The target is an antibiotic biosynthesis monooxygenase from Bacillaceae, and the binder is a nanobody; residues are numbered in order along each chain as shown, not by an antibody scheme.

Target sequence: MNVYMTTGTFDFLKKIENKYPGEMVMMVNQNGALLLHETAGKTVFSAPRRYEAIEAIGEIPNEGFAIMNNIPVTEEGRPLFEHQMKGKGVVLKNVSGLIALRVLRPLTSNTYIIMSVWENETDYEKWQSSPANFLADHQNTISSGQQKIFESAPYTSEYMITE

Starting nanobody sequence: QVQLVESGGGSVQAGGSLRLSCAASGSISKIDVMGWFRQAPGKEREGVAALNLDTGEAYYANSVKGRFTVSLDNAKNTVYLQMNSLKPEDTALYYCAAKAVDGGDFGLSIFGIYWGQGTQVTVSA

Computed backbone of the complex, before any changes:
Amino acid sequence: MNVYMTTGTFDFLKKIENKYPGEMVMMVNQNGALLLHETAGKTVFSAPRRYEAIEAIGEIPNEGFAIMNNIPVTEEGRPLFEHQMKGKGVVLKNVSGLIALRVLRPLTSNTYIIMSVWENETDYEKWQSSPANFLADHQNTISSGQQKIFESAPYTSEYMITE
Amino acid sequence: QVQLVESGGGSVQAGGSLRLSCAASGSISKIDVMGWFRQAPGKEREGVAALNLDTGEAYYANSVKGRFTVSLDNAKNTVYLQMNSLKPEDTALYYCAAKAVDGGDFGLSIFGIYWGQGTQVTVSA
């Protein structure tokens, strides 16, 4: 499954979204707007960011709170990173307030995206900061090894999904 | 990046007490939760205790509840594990861990967690 993204002003991207009803997801934050398109086909964006979904759980809603973890990975680190991401959706299936998850492999860059979509920001914050979930989620964690696989520091972007 | 430095491990007799310390430093990332895990030889790593750094909510594994207390010193950015009434079964390598917004060793905000190097606790019969 291909995932394409483009950024721009809300008004500009809304015109694109209106040409493809029900196919795209509009996301906004303090920095602007982003249009996301999940499809088996080709992109309709003129300058897309290009990804393949290697893990996908749930359907992305038309409203919600989205977190994108941007993870620049070295070429040598990609097999290990993808191996460690395998099955993360199974671990998260029972998390309260989590609607959707995507692990996005970059096709033209070095930066993976792990995207999670929540019913609201409060549900994400409660999960992120819960001491009980902290212990439970990491209790049986397999040792990760010592190899650093990141090209540069990971970073997080937050969005509201809007209609 | 967050760096975690543990101290306070050692050897004690059963019924004794130890206090572990974990000082967090380095990154400008907000730390949401800090806690302790332990691993005995030949066993899987298990959670011991954790603390929400904003609210002070604490959670304990059943095996240590009532005997261990986790606390925060905001001034030192340090989390403590007070271990009382220690048993031989508490013998393990104890790891401090922290969850922050920007992730940990794997750069995953969902799974992003930082680990300390560990400090040994040995409880003799």
């Amino acid at each position: 499954m291909n995932v394409y993204m483009t950024t721009g002003t809300f008004d500009f991207l809304k015109k694109i979204e209106n040409k493809y009803p029900g196919e795209m997801v509009m996301m906004v934050n303090q920095n602007g707007a982003l249009l996301l398109h999940e499809t088996a086909g080709k992109t309709v964006f003129s300058a897309p960011r290009r990804y393949e979904a290697i893990e996908a759980i749930g359907e992305i809603p038309n409203e919600g709170f989205a977190i994108m973890n941007n993870i620049p990975v070295t070429e040598e680190g990609r097999p290990l990173f993808e191996h460690q991401m395998k099955g993360k959706g199974v671990v998260l299936k029972n998390v309260s307030g989590l609607i959707a998850l995507r692990v996005l492999r970059p096709l033209t860059s070095n930066t993976y995206i792990i995207m999670s979509v929540w019913e609201n920001e409060t549900d994400y914050e409660k999960w992120q900061s819960s001491p009980a979930n902290f212990l439970a989620d990491h209790q049986n964690t397999i040792s990760s090894g010592q190899q650093k696989i990141f090209e540069s520091a990971p970073y997080t972007s937050e969005y509201m999904i809007t209609e | 990046q967050v760096q975690l430095v543990e101290s306070g491990g050692g050897s004690v007799q059963a019924g004794g007490s130890l206090r572990l310390s974990c000082a967090a430093s380095g990154s400008i990332s907000k730390i949401d939760v800090m806690g302790w895990f332990r691993q005995a030889p030949g066993k899987e790593r298990e959670g011991v205790a954790a603390l929400n750094l904003d609210t002070g909510e604490a959670y304990y594994a059943n095996s240590v509840k009532g005997r261990f207390t986790v606390s925060l010193d905001n001034a030192k950015n340090t989390v403590y594990l007070q271990m009382n009434s220690l048993k031989p079964e508490d013998t393990a390598l104890y790891y401090c861990a922290a969850k922050a917004v920007d992730g940990g060793d794997f750069g995953l905000s969902i799974f992003g967690i930082y680990w300390g190097q560990g400090t040994q606790v040995t409880v003799s019969a």

The structures and the changes in binding described here are all outputs of a computational model; none of them was measured.

The first step paired two mutations in the binder's CDR3 loop, S109L and I113N. S109 made only light contact with N69, W127 and T156 of the target, while I113 packed against F134 and H138. The pair was disfavored by the calculation, and the starting design stayed the current lead. The model found no dependable placement for the variant, so there were no new contacts to read. Swapping a greasy isoleucine for polar asparagine beside F134 may have contributed, but the step could not separate the two changes.

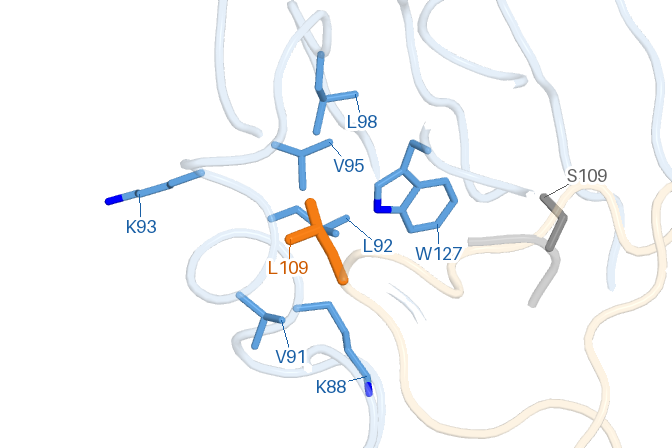
S109L, with the variant laid onto the earlier design's pose: the old side chain is gray, the new one orange, and target residues including K88, L92, V95, L98 and W127 are blue. These views use one predicted model apiece and draw its polar contacts as dashes; the description keeps to bonds found in a majority of the models.

The next step made V101L, also in CDR3. V101 lightly touched the target's Q128 and T156. The mutation was predicted to be neutral, and the lead did not change. L101 kept a light contact with Q128 alone. Both side chains are nonpolar and similar in size, which probably explains why so little happened.

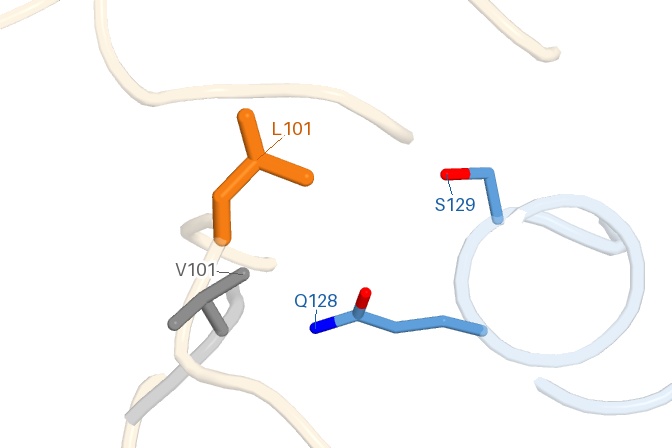
V101L, shown with target residues Q128 and S129.

Then came G107S, further along CDR3, where the glycine grazed P154 of the target. This too was computed to be neutral, and G107 was kept. The serine lay near Q84 and S143 instead, again with only slight contact. One faint contact had replaced another, a plausible reason for the flat result.

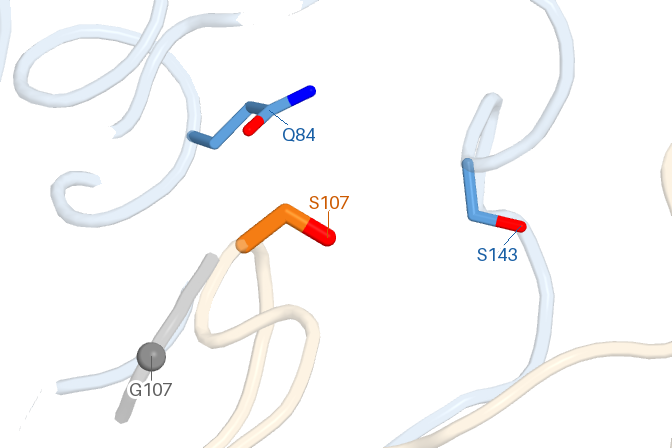
G107S, with the old binder laid onto the new pose, beside target residues Q84 and S143.

The following step was I110G. In the current lead, I110 packed against the target's L92 and W127, so the mutation removed a sizeable nonpolar side chain from the interface. It was predicted to strengthen binding, and G110 was carried forward. The glycine itself only brushed T141 and Q147, but the whole pose shifted. The binder's R45, a framework residue, now hydrogen-bonded through its side chain to the backbone of H138, D105 packed against N69, and F106 reached L92. K99 lost its packing on Q128. The likely reason is that the small glycine let the binder settle differently, with F106 taking up the contact to L92.

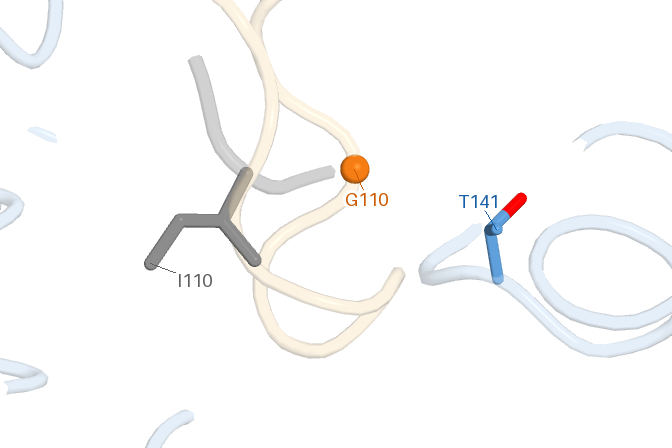
I110G, with the old binder laid onto the new pose, beside target residue T141.

Two tyrosines were tried next: N52Y in CDR2 and S109Y in CDR3. The side chain of N52 hydrogen-bonded to the backbone of S129 and packed on P131, while S109 now sat against I71 and F150. Together they were predicted to weaken binding, and the lead was retained. Y109 gained plenty, with a hydrogen bond to N69, packing on N69, I71, M85 and I114, and a backbone hydrogen bond to Q84. Y52 bonded to the backbone of P131 rather than S129. The pose shifted, however, and V33 lost S129 while A50 lost P131. Two bulky rings may have cost more elsewhere than they gained locally, though neither can be blamed alone.

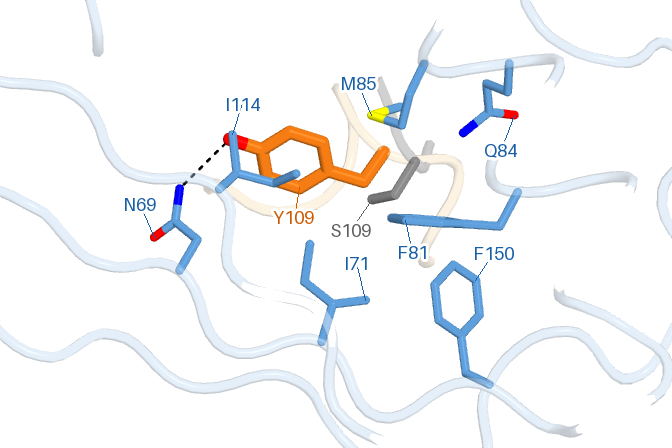
S109Y, shown with target residues N69, I71, F81, Q84, M85, I114 and F150.

The next step replaced two aspartates, with D32N in CDR1 and D102G in CDR3. D32 packed against S129, and D102 made slight contact with Q128 and T156. The pair was computed to be favorable, and both changes joined the lead. N32 kept its place on S129, while G102 formed backbone hydrogen bonds to Q128 and T156. The backbone of neighboring G103 also bonded to Q128. Losing the aspartate side chain may have let the loop's backbone come closer to these polar residues, but the step did not show how much each mutation contributed.

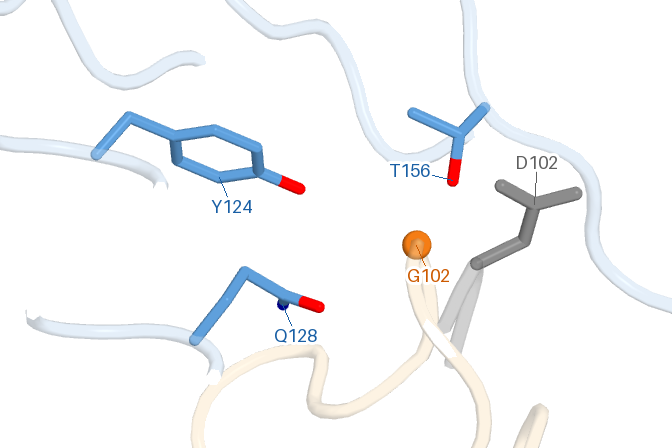
D102G, shown with target residues Y124, Q128 and T156.

G35Y followed, in CDR1, where the glycine had only a light contact with the target's F134. The mutation was predicted to be strongly deleterious, and G35 stayed. The model no longer settled on a reliable pose. Tyrosine is far larger than glycine, and this spot probably has no room for it.

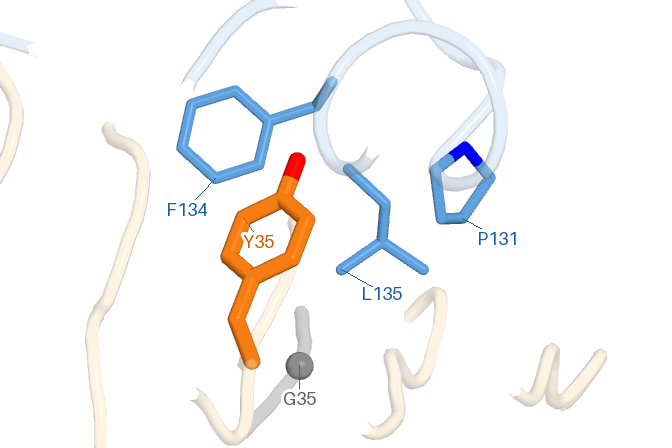
G35Y, shown with target residues P131, F134 and L135.

The same position was then given G35W, replacing the same lightly placed glycine with the largest natural side chain. The calculation disfavored it heavily, and the lead was unchanged. Once more no trustworthy pose emerged. Excess size remains the simplest inference, since an aromatic partner for F134 would otherwise seem attractive.

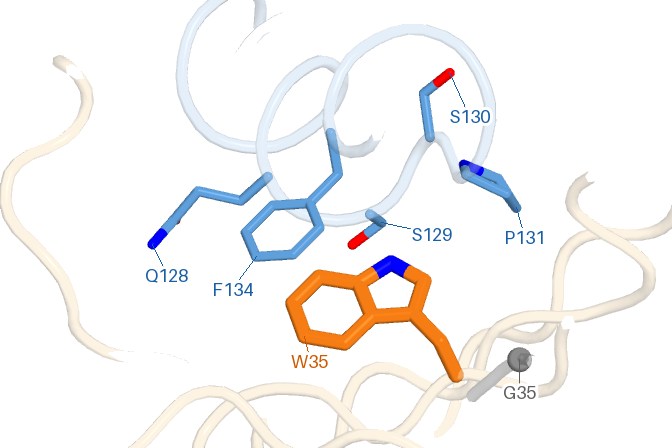
G35W, shown with target residues Q128, S129, S130, P131 and F134.

A further CDR3 pair was A98K with S109N. A98 lightly touched F134, and S109 packed against I71 and F150. The combination was computed to be highly unfavorable, and neither mutation was kept. The binding mode could not be placed with confidence. A long, charged lysine next to F134 is a reasonable suspect, but the asparagine was not tested separately.

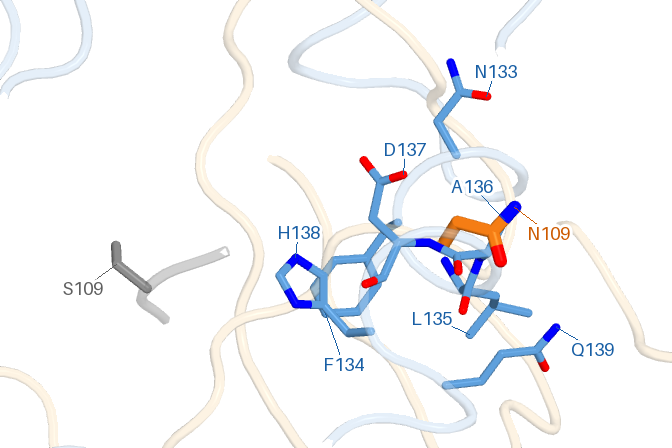
S109N, with the variant laid onto the earlier design's pose, near target residues N133, F134, L135, D137 and H138.

The next step joined N52S in CDR2 with F106W in CDR3. N52 hydrogen-bonded to both the backbone and the side chain of S129 and packed on P131; F106 was buried among L101, I114, S116 and W127. The pair was predicted to be neutral, so the current lead stood. S52 preserved both bonds to S129 but lost the packing on P131. W106 kept the old neighbors of F106, added M85 and L92, and hydrogen-bonded to N69. One large aromatic had replaced another, so the nonpolar site was still filled; any gain there may have been offset elsewhere.

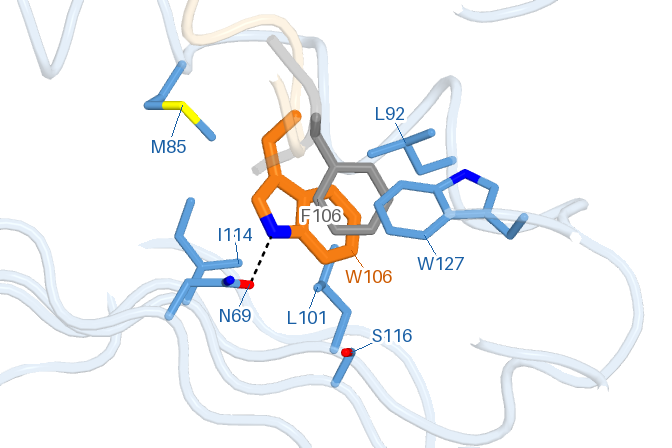
F106W, shown with target residues N69, M85, L92, L101, I114, S116 and W127.

A50R in CDR2 was then combined with G107D in CDR3. A50 packed against P131 and L135, and the backbone of G107 hydrogen-bonded to K88. Binding was predicted to weaken severely, and the lead was left alone. No convincing pose survived. Arginine is large and charged, a poor match for a small alanine's place among nonpolar residues, but the pair leaves the share of each change open.

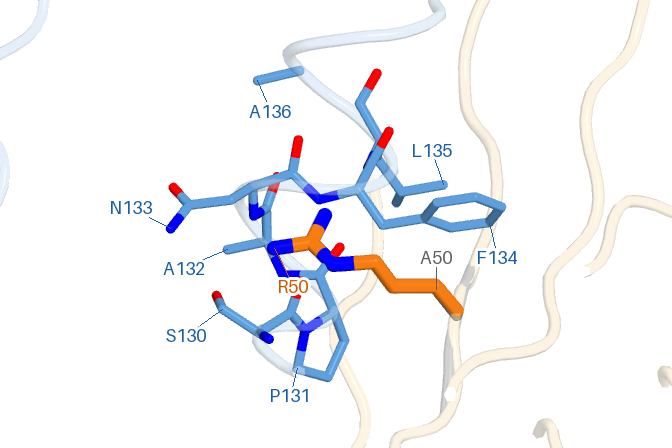
A50R, with the variant laid onto the earlier design's pose, near target residues P131, A132, F134 and L135.

Two CDR2 mutations came next, L51M and D54K. L51 only skimmed P131, and D54 had no steady contact with the target. The pair was predicted to be beneficial, and M51 and K54 entered the lead. Locally nothing changed: M51 still skimmed P131, and K54 touched nothing consistently. Elsewhere, N32 exchanged its packing on S129 for a hydrogen bond to Q128, F106 reached V95, and S109 moved from F150 to F81, while the backbone of G47 lost its bond to Q139. These contacts do not clearly explain the gain, nor say which mutation mattered.

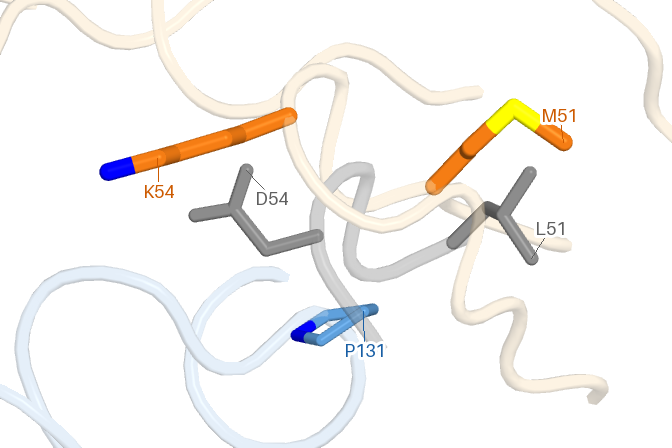
L51M and D54K, shown with target residue P131.

S109T tested the CDR3 serine by itself, now packed against F81. It was computed to be unfavorable, and S109 remained. T109 left F81 for I71, F150 and P154. R45 lost its hydrogen bond to the backbone of T141, D105 lost I114, and F106 traded V90 for L92. Even threonine's modest extra bulk may have been enough to disturb the surrounding contacts.

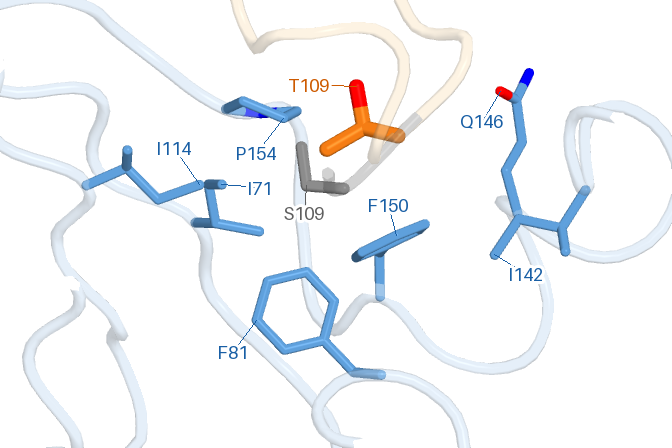
S109T, shown with target residues I71, F81, I114, I142, Q146, F150 and P154.

L108R, also in CDR3, replaced a leucine packed against M85, K88 and I114. The calculation disfavored it, and L108 was retained. On paper the arginine did well: it formed a salt bridge with the target's E55, hydrogen-bonded to the backbones of M85 and K88, and packed on V103 as well as the old neighbors. Yet K99 and the backbone of G102 both lost their hydrogen bonds to Q128. Placing a positive charge beside K88 may also have carried a cost that the new bonds did not repay.

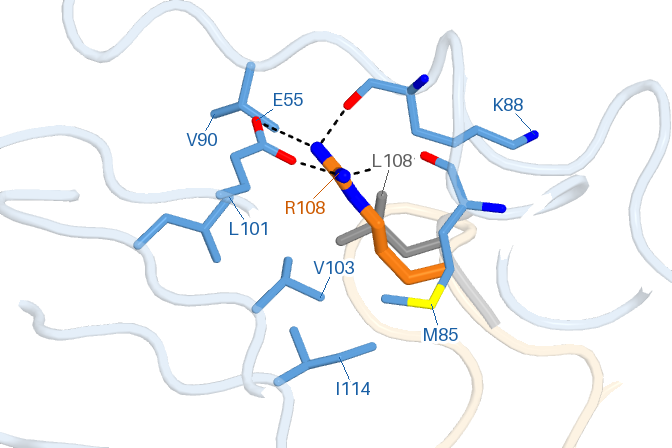
L108R, shown with target residues E55, M85, K88, V90, L101, V103 and I114.

A50Q returned to the CDR2 alanine, which packed against P131, F134 and L135. This single mutation was predicted to be severely deleterious, and A50 stayed. The model again gave no reliable pose. Glutamine is uncharged, so charge cannot be the whole problem here; its size and polarity both suit this nonpolar spot poorly.

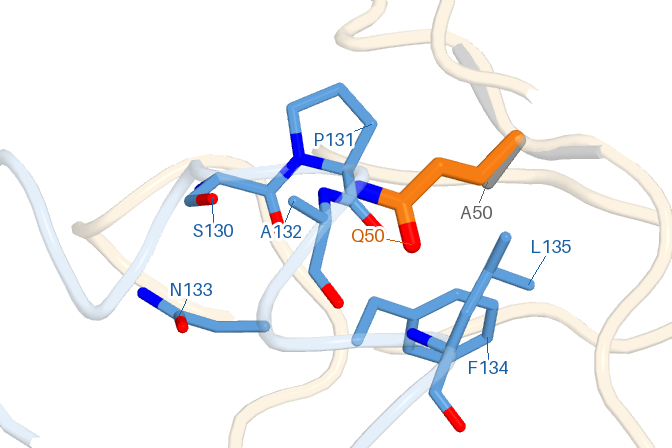
A50Q, with the variant laid onto the earlier design's pose, near target residues P131, A132, F134 and L135.

The next pair was E57G in CDR2 and G102A in CDR3. E57 packed on P131, and the backbone of G102 hydrogen-bonded to Q128. Together they were predicted to weaken binding, and the lead kept both original residues. G57 retained only a trace of contact with P131. The backbone of A102 bonded to T156 instead, that of V101 picked up Q128, and N32 lost its own bond to Q128. Reduced packing on P131 and the rearrangement around Q128 could both have contributed.

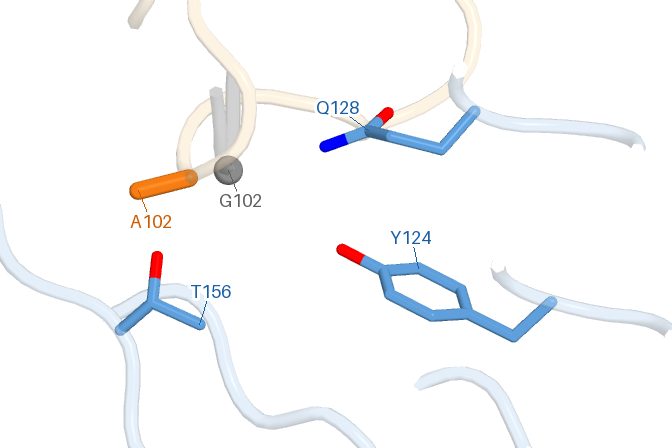
G102A, shown with target residues Y124, Q128 and T156.

N52S was then tried with G102T. N52 hydrogen-bonded to the backbone of S129 and packed on P131, while the backbone of G102 still held Q128. The pair was computed to be unfavorable and was not adopted. S52 kept its bond but lost P131; T102 made only faint contact with Q128 and T156. The backbone of V101 again bonded to Q128, but R45 lost T141, F106 lost V95 and F111 lost N69. Threonine's added bulk may have disturbed the loop, though the serine could have contributed too.

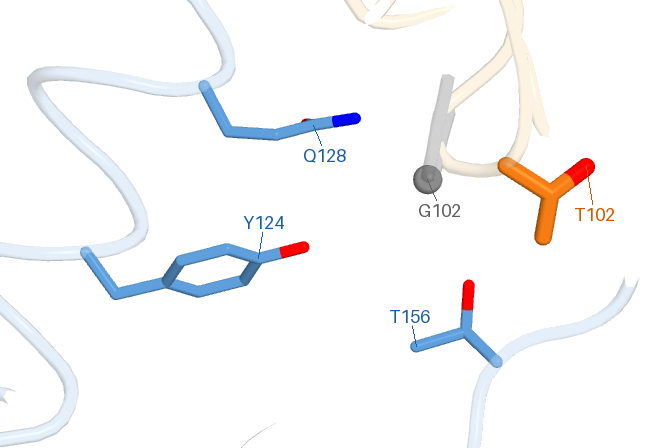
G102T, shown with target residues Y124, Q128 and T156.

The best design overall was therefore the lead that carried D32N, L51M, D54K, D102G and I110G. Taken together, these mutations were predicted to strengthen binding greatly relative to the starting nanobody.

Final nanobody sequence: QVQLVESGGGSVQAGGSLRLSCAASGSISKINVMGWFRQAPGKEREGVAAMNLKTGEAYYANSVKGRFTVSLDNAKNTVYLQMNSLKPEDTALYYCAAKAVGGGDFGLSGFGIYWGQGTQVTVSA

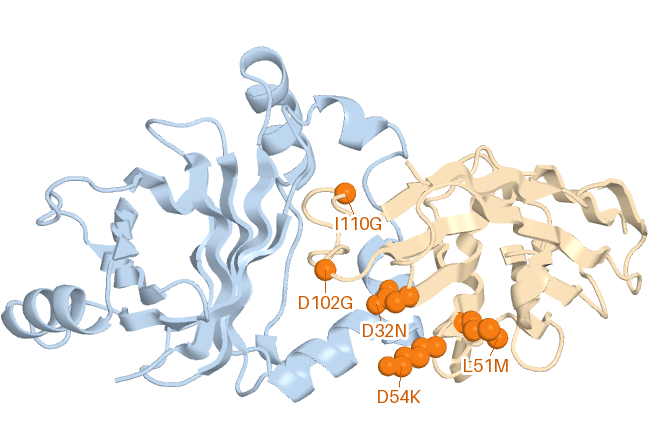
The whole final complex, with the target pale blue, the binder pale orange, and the side chains that differ from the start as orange spheres.

What the predictions favor for this target is a close nonpolar fit, framed by a few polar contacts. Around P131, F134 and L135, the binder needs a small, nonpolar residue at position 50: glutamine alone was heavily disfavored, and arginine failed in a pair. Position 35 should stay glycine, since both large aromatics fared very badly. I113 also packs on F134, and its one replacement, asparagine, failed alongside another change.

The second nonpolar region, around V90, V95, L101 and W127, calls for a large aromatic at position 106. Phenylalanine fills it, and tryptophan appeared tolerable in a neutral pair. Nearby, leucine at 108 was preferred to arginine despite the latter's extra bonds. Serine at 109 outlasted every substitute, although only threonine was tested alone. Glycine at 110 was the clearest single gain, a reminder that removing a contact can improve the predicted whole.

Q128 and S129 want polar partners: N32, N52, K99 and the backbone at G102 and G103. Glycine at 102 is favored, with the caution that every test there was paired. So is asparagine at 52, where serine was neutral in one pair and unfavorable in another. The benefit of M51 and K54 is best treated as a joint effect without a clear contact-based cause. Above all, avoid bulk or charge where a small residue sits close to the target, and do not judge a mutation by its new contacts alone.